Scientist: The target is a STAS/SEC14 domain-containing protein from Cytophagales: MITEVFSAPYATASYDSETLCITLVWNGSPTKDEYKQPFLAMIAFGRKTRVDSMLSDISQQGIISPDNRKWFEKEMMPQAVEAGLKRAAIVTNGNAFKLYYINLILSAVNKFPIVTKLFNKRPEAYEWLHSFQVAAVKK

The starting nanobody, numbered sequentially along its chain, is: QVQLQESGGGLVQAGGSLRLSCAASGSTDGIEPMGWYRQAPGKQREFVAISGDELKMYAGSVKGRFTISRDNAKNTVYLQMNSLEPEDTAVYYCNVALDVKEYWGQGTQVTVSA

Co-folded model of the target and the binder:
């Protein structure tokens, strides 16, 4: 079953109860406040519903401000761990500035029990996430 | 607005060295990070190196031969290119980010002859 978690012109997030995965897709360059909104919605959803995995597709996302990067590292990573997130896949178009910021996040994430991997395409990212996910209770 | 001025390109024999510079001017407060791309004739623009406050990254093809550095007081990024090969021949572009925008230089030609 697919449930809408967040929807705005700049980002959509949906939950698949068969795989326990949220898929977040970015579209364009969010404002500093808009950047925060889908994450806040996903944290609130994940406190009430089991979410094991996340896919974030940033291939159509613009550059993220340093303030939003710091906010994500300081505010969102701890809350994602508390909510039980296990794995994250990031889909990107190989832009070096995005990769620079992702590498900063990855170098800090070694303290958190969230396994993160980068991909160029969504199908490969889903295949990786599904190799760890078993939808044992979908019935 | 940010303006970028590249310099240091030229013709060099294989095995030689060049140092590229890129100076940023205008509204430069908060630039992070700065880097270099290159484009050979008939090929797509490719990443070379990037330097920010916390880390440096290099394309695999240039690791060990190229070194990126910055002078933050001058808002200038450098690319020291050693052990140059004919495959390094390209137009080299400076690229910087300020907040959520990226800026590109007009490029400087590097030509490596056999």
């Amino acid at each position: 079953m697919i449930t809408e978690v967040f929807s705005a012109p700049y980002a959509t997030a949906s939950y698949d109860s068969e795989t326990l995965c949220i898929t977040l897709v970015w579209n364009g360059s969010p404002t500093k406040d808009e950047y925060k909104q889908p994450f806040l919605a996903m944290i609130a959803f994940g406190r009430k519903t089991r979410v094991d995995s996340m896919l974030s597709d940033i291939s159509q996302q613009g550059i993220i401000s340093p303030d939003n990067r710091k906010w994500f590292e300081k505010e969102m990573m701890p809350q994602a761990v508390e909510a039980g997130l296990k794995r994250a896949a990031i889909v990107t178009n190989g832009n070096a500035f995005k990769l620079y910021y992702i590498n900063l996040i990855l170098s800090a994430v070694n303290k958190f029990p969230i396994v993160t991997k980068l991909f160029n395409k969504r199908p490969e990212a889903y295949e990786w996430l599904h190799s760890f996910q078993v939808a044992a209770v979908k019935k | 607005q940010v303006q970028l001025q590249e310099s240091g390109g030229g013709l060099v024999q294989a095995g030689g060295s060049l140092r590229l510079s890129c100076a940023a001017s205008g509204s430069t407060d908060g630039i992070e990070p700065m880097g270099w791309y290159r484009q050979a004739p008939g090929k797509q623009r490719e990443f070379v190196a990037i330097s920010g406050d916390e880390l440096k990254m290099y394309a695999g093809s240039v690791k060990g031969r190229f070194t990126i550095s910055r002078d933050n007081a001058k808002n200038t990024v450098y690319l020291q290119m050693n052990s140059l090969e004919p495959e390094d021949t390209a137009v080299y572009y400076c690229n910087v980010a300020l907040d959520v925008k990226e800026y590109w230089g007009q490029g400087t030609q590097v030509t490596v002859s056999a």

Colleague: All structures and binding changes here are computed, not measured, and come from how a structure prediction model rates each variant's interface.

Scientist: What happens with p.Val100Met and p.Glu102Trp together in the binder's CDR3?

Colleague: The pair underperforms the starting design in silico. Binder Val100 originally rests against target Ser65, and Glu102 against target Ile63 and Phe97. The variant has no reliable pose, so its new contacts are unknown. Both replacements are larger and may crowd the site, but neither can be blamed individually. The starting design remains the reference.

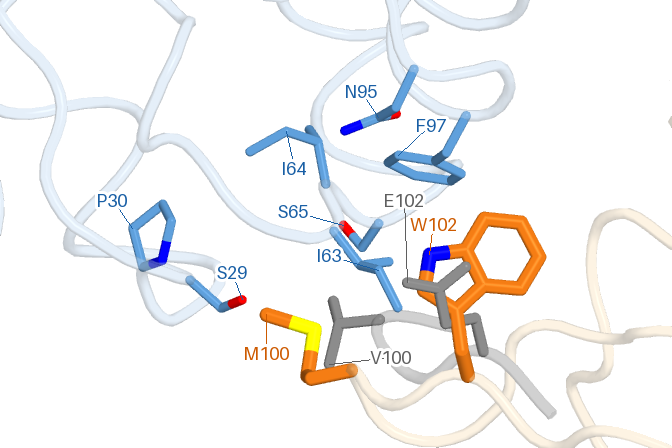
Binder mutations p.Val100Met and p.Glu102Trp near target Ile63, Ser65 and Phe97, with old side chains in gray, new ones in orange and target residues in blue. Dashes in these pictures mark polar contacts in a single prediction; the text goes by what most predictions agree on, which may be fewer bonds.

Scientist: What about p.Asp99Thr, in the same loop?

Colleague: It is predicted to be harmful. Binder Asp99 forms a salt bridge with target Lys32, which neutral threonine cannot reproduce. Losing that attraction is a plausible cause, although the variant's placement is uncertain.

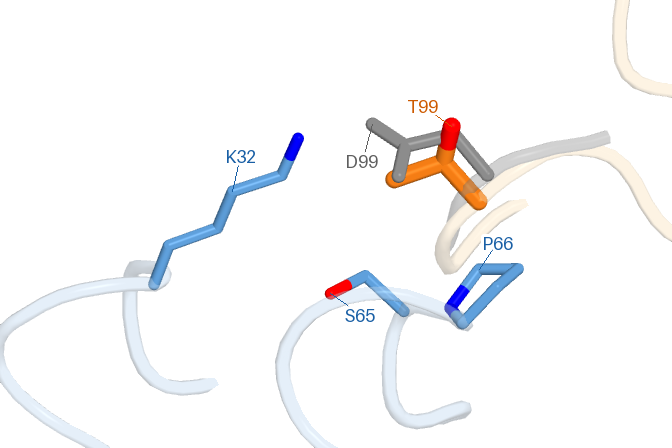
Binder p.Asp99Thr laid onto the reference pose, near target Lys32, Ser65 and Pro66.

Scientist: And p.Glu102Asn by itself?

Colleague: The predicted effect is negative, and no dependable pose emerges. Asparagine is shorter than glutamate and uncharged. It may fail to reach across target Ile63 and Phe97 as binder Glu102 does, but length and charge change together here.

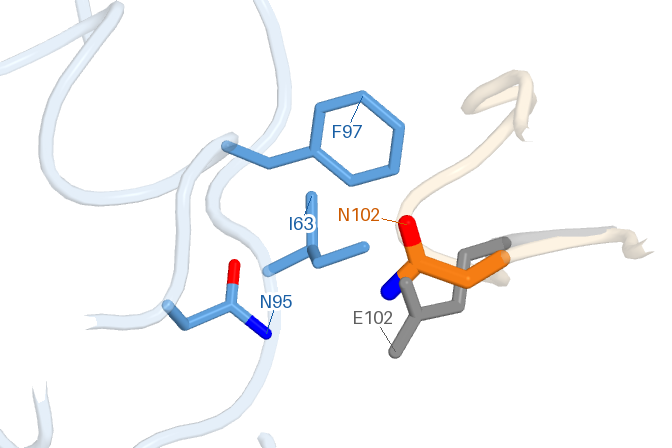
Binder p.Glu102Asn superimposed on the reference pose, beside target Ile63, Asn95 and Phe97.

Scientist: How does p.Glu32Arg fare in CDR1?

Colleague: It underperforms in silico. Binder Glu32 lies against target Tyr100 and hydrogen bonds to it, while its backbone bonds to target Tyr101. Arginine reverses the charge and replaces a hydrogen bond acceptor with a donor, which could disrupt the Tyr100 pairing. The model cannot place this variant well enough to tell.

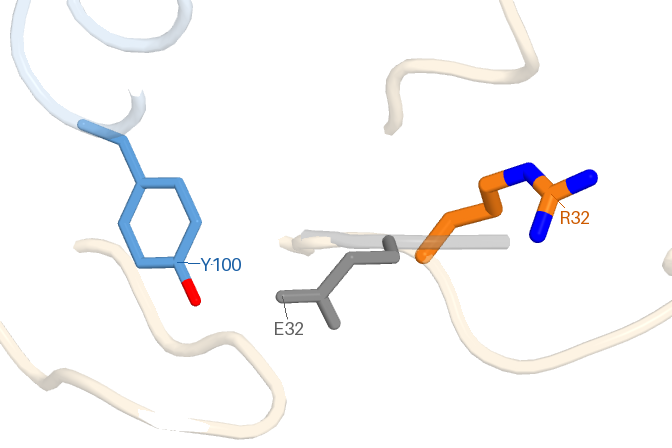
Binder p.Glu32Arg beside target Tyr100.

Scientist: Suppose p.Met57Trp in CDR2 is combined with p.Glu102Leu?

Colleague: That combination is predicted to be harmful, with no trustworthy pose. The binder's flexible Met57 fits against target Leu99 and Tyr100, where a rigid indole may be harder to accommodate. Leucine could in principle cover target Ile63 and Phe97, but it lacks glutamate's polar tip. Either mutation could be responsible.

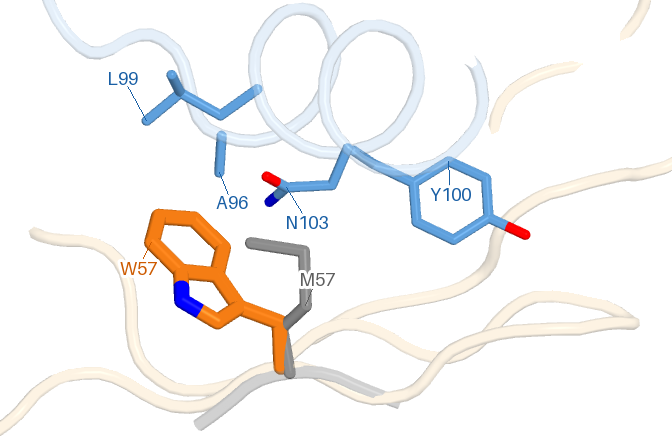
Binder p.Met57Trp among target Ala96, Leu99, Tyr100 and Asn103.

Scientist: What does p.Ala97Leu do in CDR3?

Colleague: It outperforms the reference in silico. Binder Ala97 touches only target Phe97, whereas leucine also reaches target Ile63 and Tyr101. Binder Val100 gains a contact with target Ile64 as well. The longer nonpolar side chain seems to fill space in a hydrophobic patch that alanine leaves open. This variant becomes the reference.

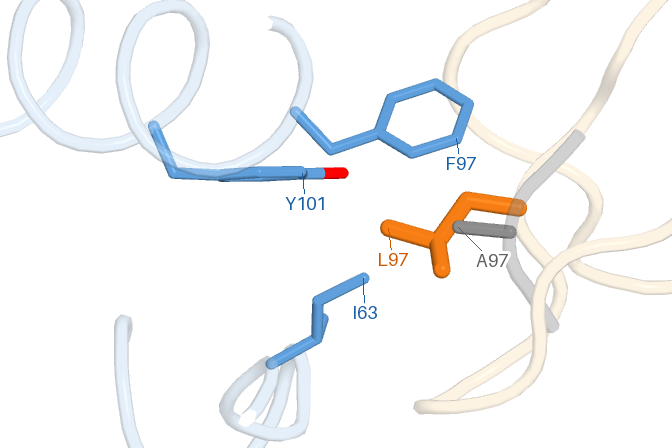
Binder p.Ala97Leu with target Ile63, Phe97 and Tyr101.

Scientist: And p.Leu97Val at that same position?

Colleague: The predicted effect is negative, and the pose becomes uncertain. Valine is also hydrophobic, but it is shorter and branches next to the backbone. Like alanine, it probably cannot span target Ile63, Phe97 and Tyr101, so reach appears to matter. Leucine stays.

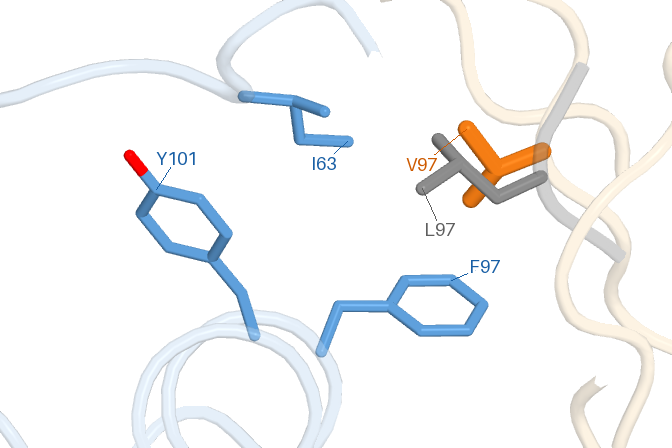
Binder p.Leu97Val facing target Ile63, Phe97 and Tyr101.

Scientist: How about p.Leu55Ile in CDR2 with p.Val100Pro in CDR3?

Colleague: Together they are predicted to be very harmful. In the reference, binder Leu55 lies against target Tyr100, Asn103 and Leu104, and binder Val100 follows the target loop from Ile63 to Ser65. Isoleucine moves the branch point, and proline constrains the backbone and removes its amide hydrogen. Either might spoil the fit, but there is no credible pose to inspect.

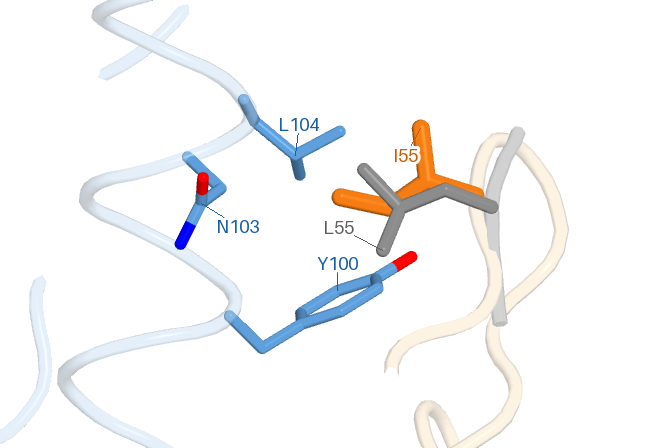
Binder p.Leu55Ile near target Tyr100, Asn103 and Leu104.

Scientist: What comes of p.Asn95Phe, at the base of the binder's CDR3?

Colleague: This variant underperforms in silico. The new ring contacts target Phe97, just as the asparagine does, and binder Met57 picks up target Asn103. However, binder Glu32 loses its backbone hydrogen bond to target Tyr101, binder Ile50 loses target Phe97, and binder Val100 loses target Ile64. Such scattered losses suggest that the extra bulk shifts the surrounding interface.

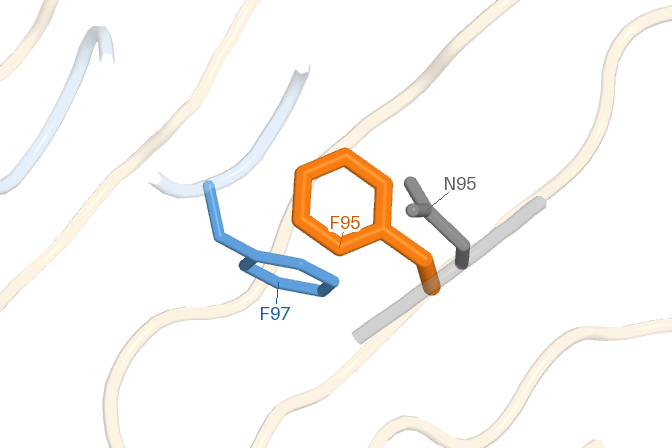
Binder p.Asn95Phe next to target Phe97.

Scientist: And p.Glu32Ile together with p.Asp99Leu?

Colleague: The predicted effect is strongly negative, and the pose is unresolved. Isoleucine cannot make the side-chain hydrogen bond from binder Glu32 to target Tyr100. Binder Asp99 now only grazes target Lys32 and the Ile63 to Pro66 stretch, so leucine there may be a nonpolar group left exposed to water. Two negative charges disappear at once, and their contributions cannot be separated.

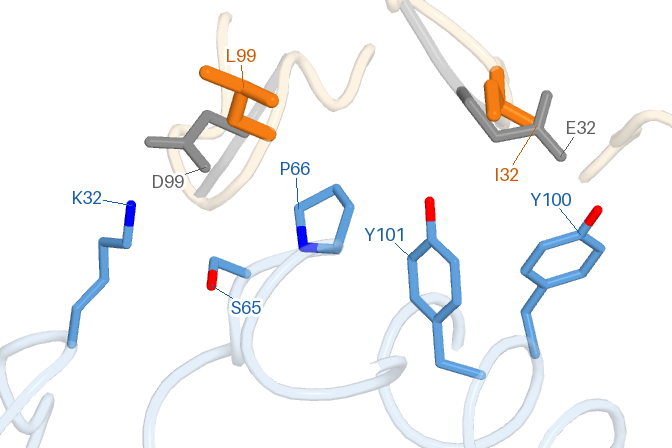
Binder p.Glu32Ile and p.Asp99Leu with target Lys32, Ser65, Pro66, Tyr100 and Tyr101.

Scientist: Does p.Val96Ser in CDR3 change anything?

Colleague: It is predicted to be harmless, with no real gain either. Valine and serine alike only brush target Phe97, which may be why the swap matters so little. Binder Pro33 loses its contact with target Tyr101 at no evident cost. The reference keeps valine.

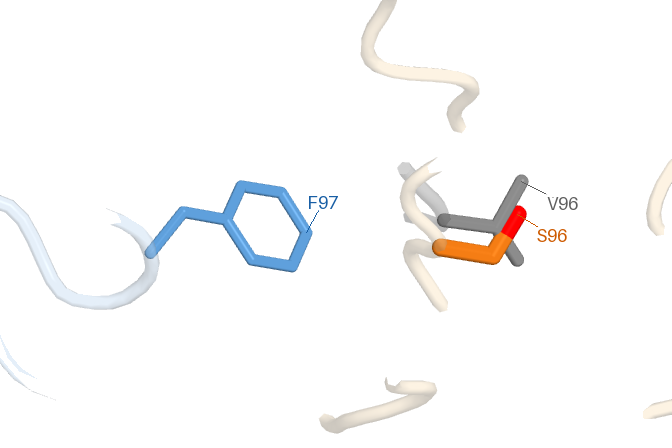
Binder p.Val96Ser near target Phe97.

Scientist: What about p.Asp53Asn in CDR2 plus p.Asn95Thr?

Colleague: The pair is predicted to be helpful and becomes the reference, although the contacts do not explain why. Binder residue 53 goes from a backbone hydrogen bond with target Tyr100 to a glancing contact, and binder Thr95 touches target Phe97 as asparagine did. Threonine's methyl group may suit that ring without phenylalanine's bulk, or removing aspartate's charge may help. Neither mutation can take the credit alone.

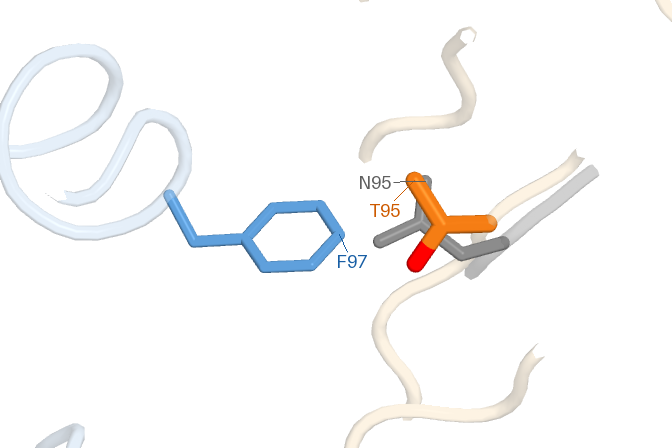
Binder p.Asn95Thr against target Phe97.

Scientist: How do p.Thr95Trp and p.Val100Tyr do together in the binder?

Colleague: They underperform by a wide margin in silico, with no convincing pose. Large aromatic groups replace the compact side chains that meet target Phe97 and the target's Ile63 to Ser65 loop. Crowding would be consistent with the phenylalanine result at binder position 95, but the tyrosine may contribute too. Both mutations are dropped.

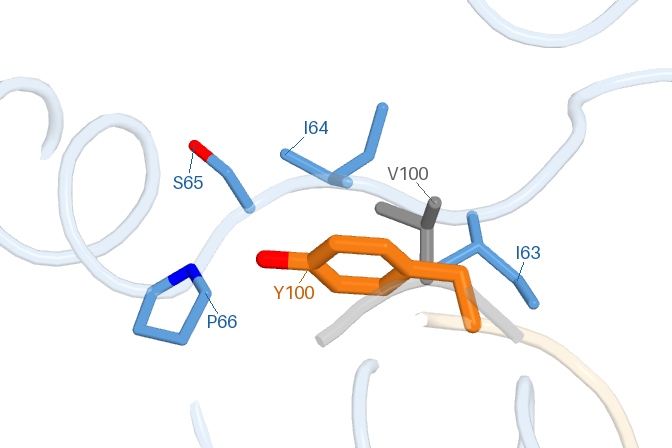
Binder p.Val100Tyr along target Ile63, Ile64, Ser65 and Pro66.

Scientist: What is the effect of p.Leu55Tyr?

Colleague: It is positive in the prediction. Binder Tyr55 keeps leucine's packing against target Tyr100 and Leu104, and adds hydrogen bonds to target Asn103 and to the backbone of target Tyr100. Neighboring binder Glu54 also gains a backbone hydrogen bond to that target tyrosine. This face of the helix offers both nonpolar surface and polar partners, which likely suits a ring tipped with a hydroxyl. The mutation joins the reference.

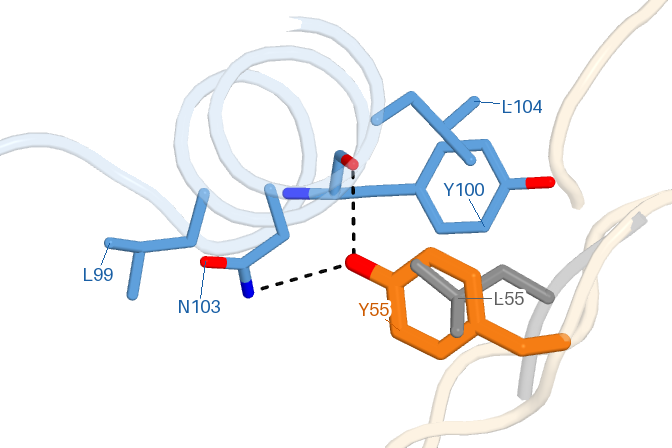
Binder p.Leu55Tyr with target Leu99, Tyr100, Asn103 and Leu104.

Scientist: And p.Glu102Asp?

Colleague: That is predicted to be very harmful. In the reference, binder Glu102 lies across target Ile63 and Phe97 and hydrogen bonds to target Asn95. Aspartate retains only the Phe97 contact. The charge is unchanged and the side chain is just one methylene shorter, so reach seems to be the issue, as the asparagine result also suggests. Glutamate stays.

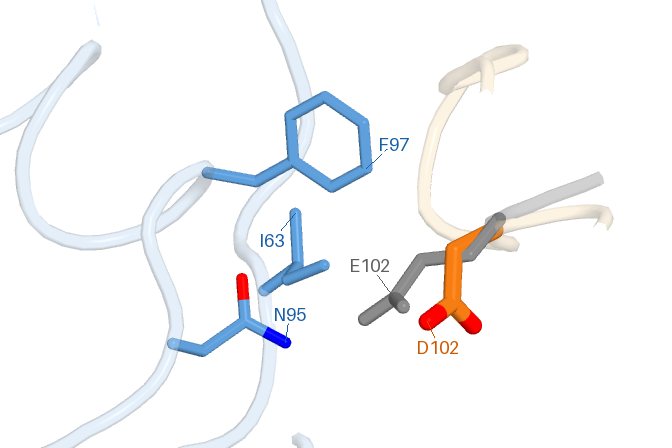
Binder p.Glu102Asp beside target Ile63, Asn95 and Phe97.

Scientist: Which design comes out best overall?

Colleague: The one carrying p.Asp53Asn, p.Leu55Tyr, p.Asn95Thr and p.Ala97Leu. It far outperforms the starting design in silico, and its interface is predicted with confidence. Its sequence is: QVQLQESGGGLVQAGGSLRLSCAASGSTDGIEPMGWYRQAPGKQREFVAISGNEYKMYAGSVKGRFTISRDNAKNTVYLQMNSLEPEDTAVYYCTVLLDVKEYWGQGTQVTVSA

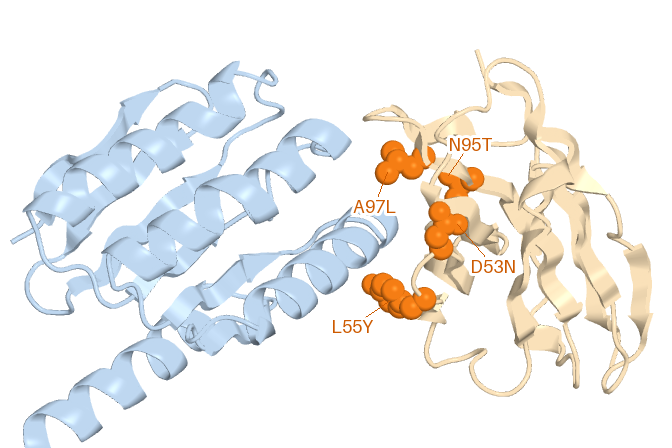
The final complex, with the target in pale blue, the binder in pale orange and the side chains that differ from the start as orange spheres.

Scientist: So what does this target want from a binder?

Colleague: The predictions favor covering the target helix around Phe97 and Tyr100, along with the nearby loop from Ile63 to Ser65. Target Phe97 is surrounded by binder Pro33, Ile50, Thr95, Leu97 and Glu102, while framework Tyr37 and Phe47 cover target Ala96. Target Tyr100 takes both packing and hydrogen bonds, from binder Glu32 and the CDR2 residues, with binder Met57 also covering target Leu99.

On the binder, the best-supported choices are leucine at 97 to reach target Ile63, tyrosine at 55 to pack and hydrogen bond, and glutamate at 102, long enough to bring its carboxylate to target Asn95. The predictions also favor a compact side chain at 95 and keeping Glu32 and Asp99, while position 96 tolerates serine. Val100 and Met57 look worth retaining, although they change only in paired mutations. The things to avoid are shorter side chains at 97 or 102, large rings at 95, a positive charge at 32 and losing the acidic group at 99.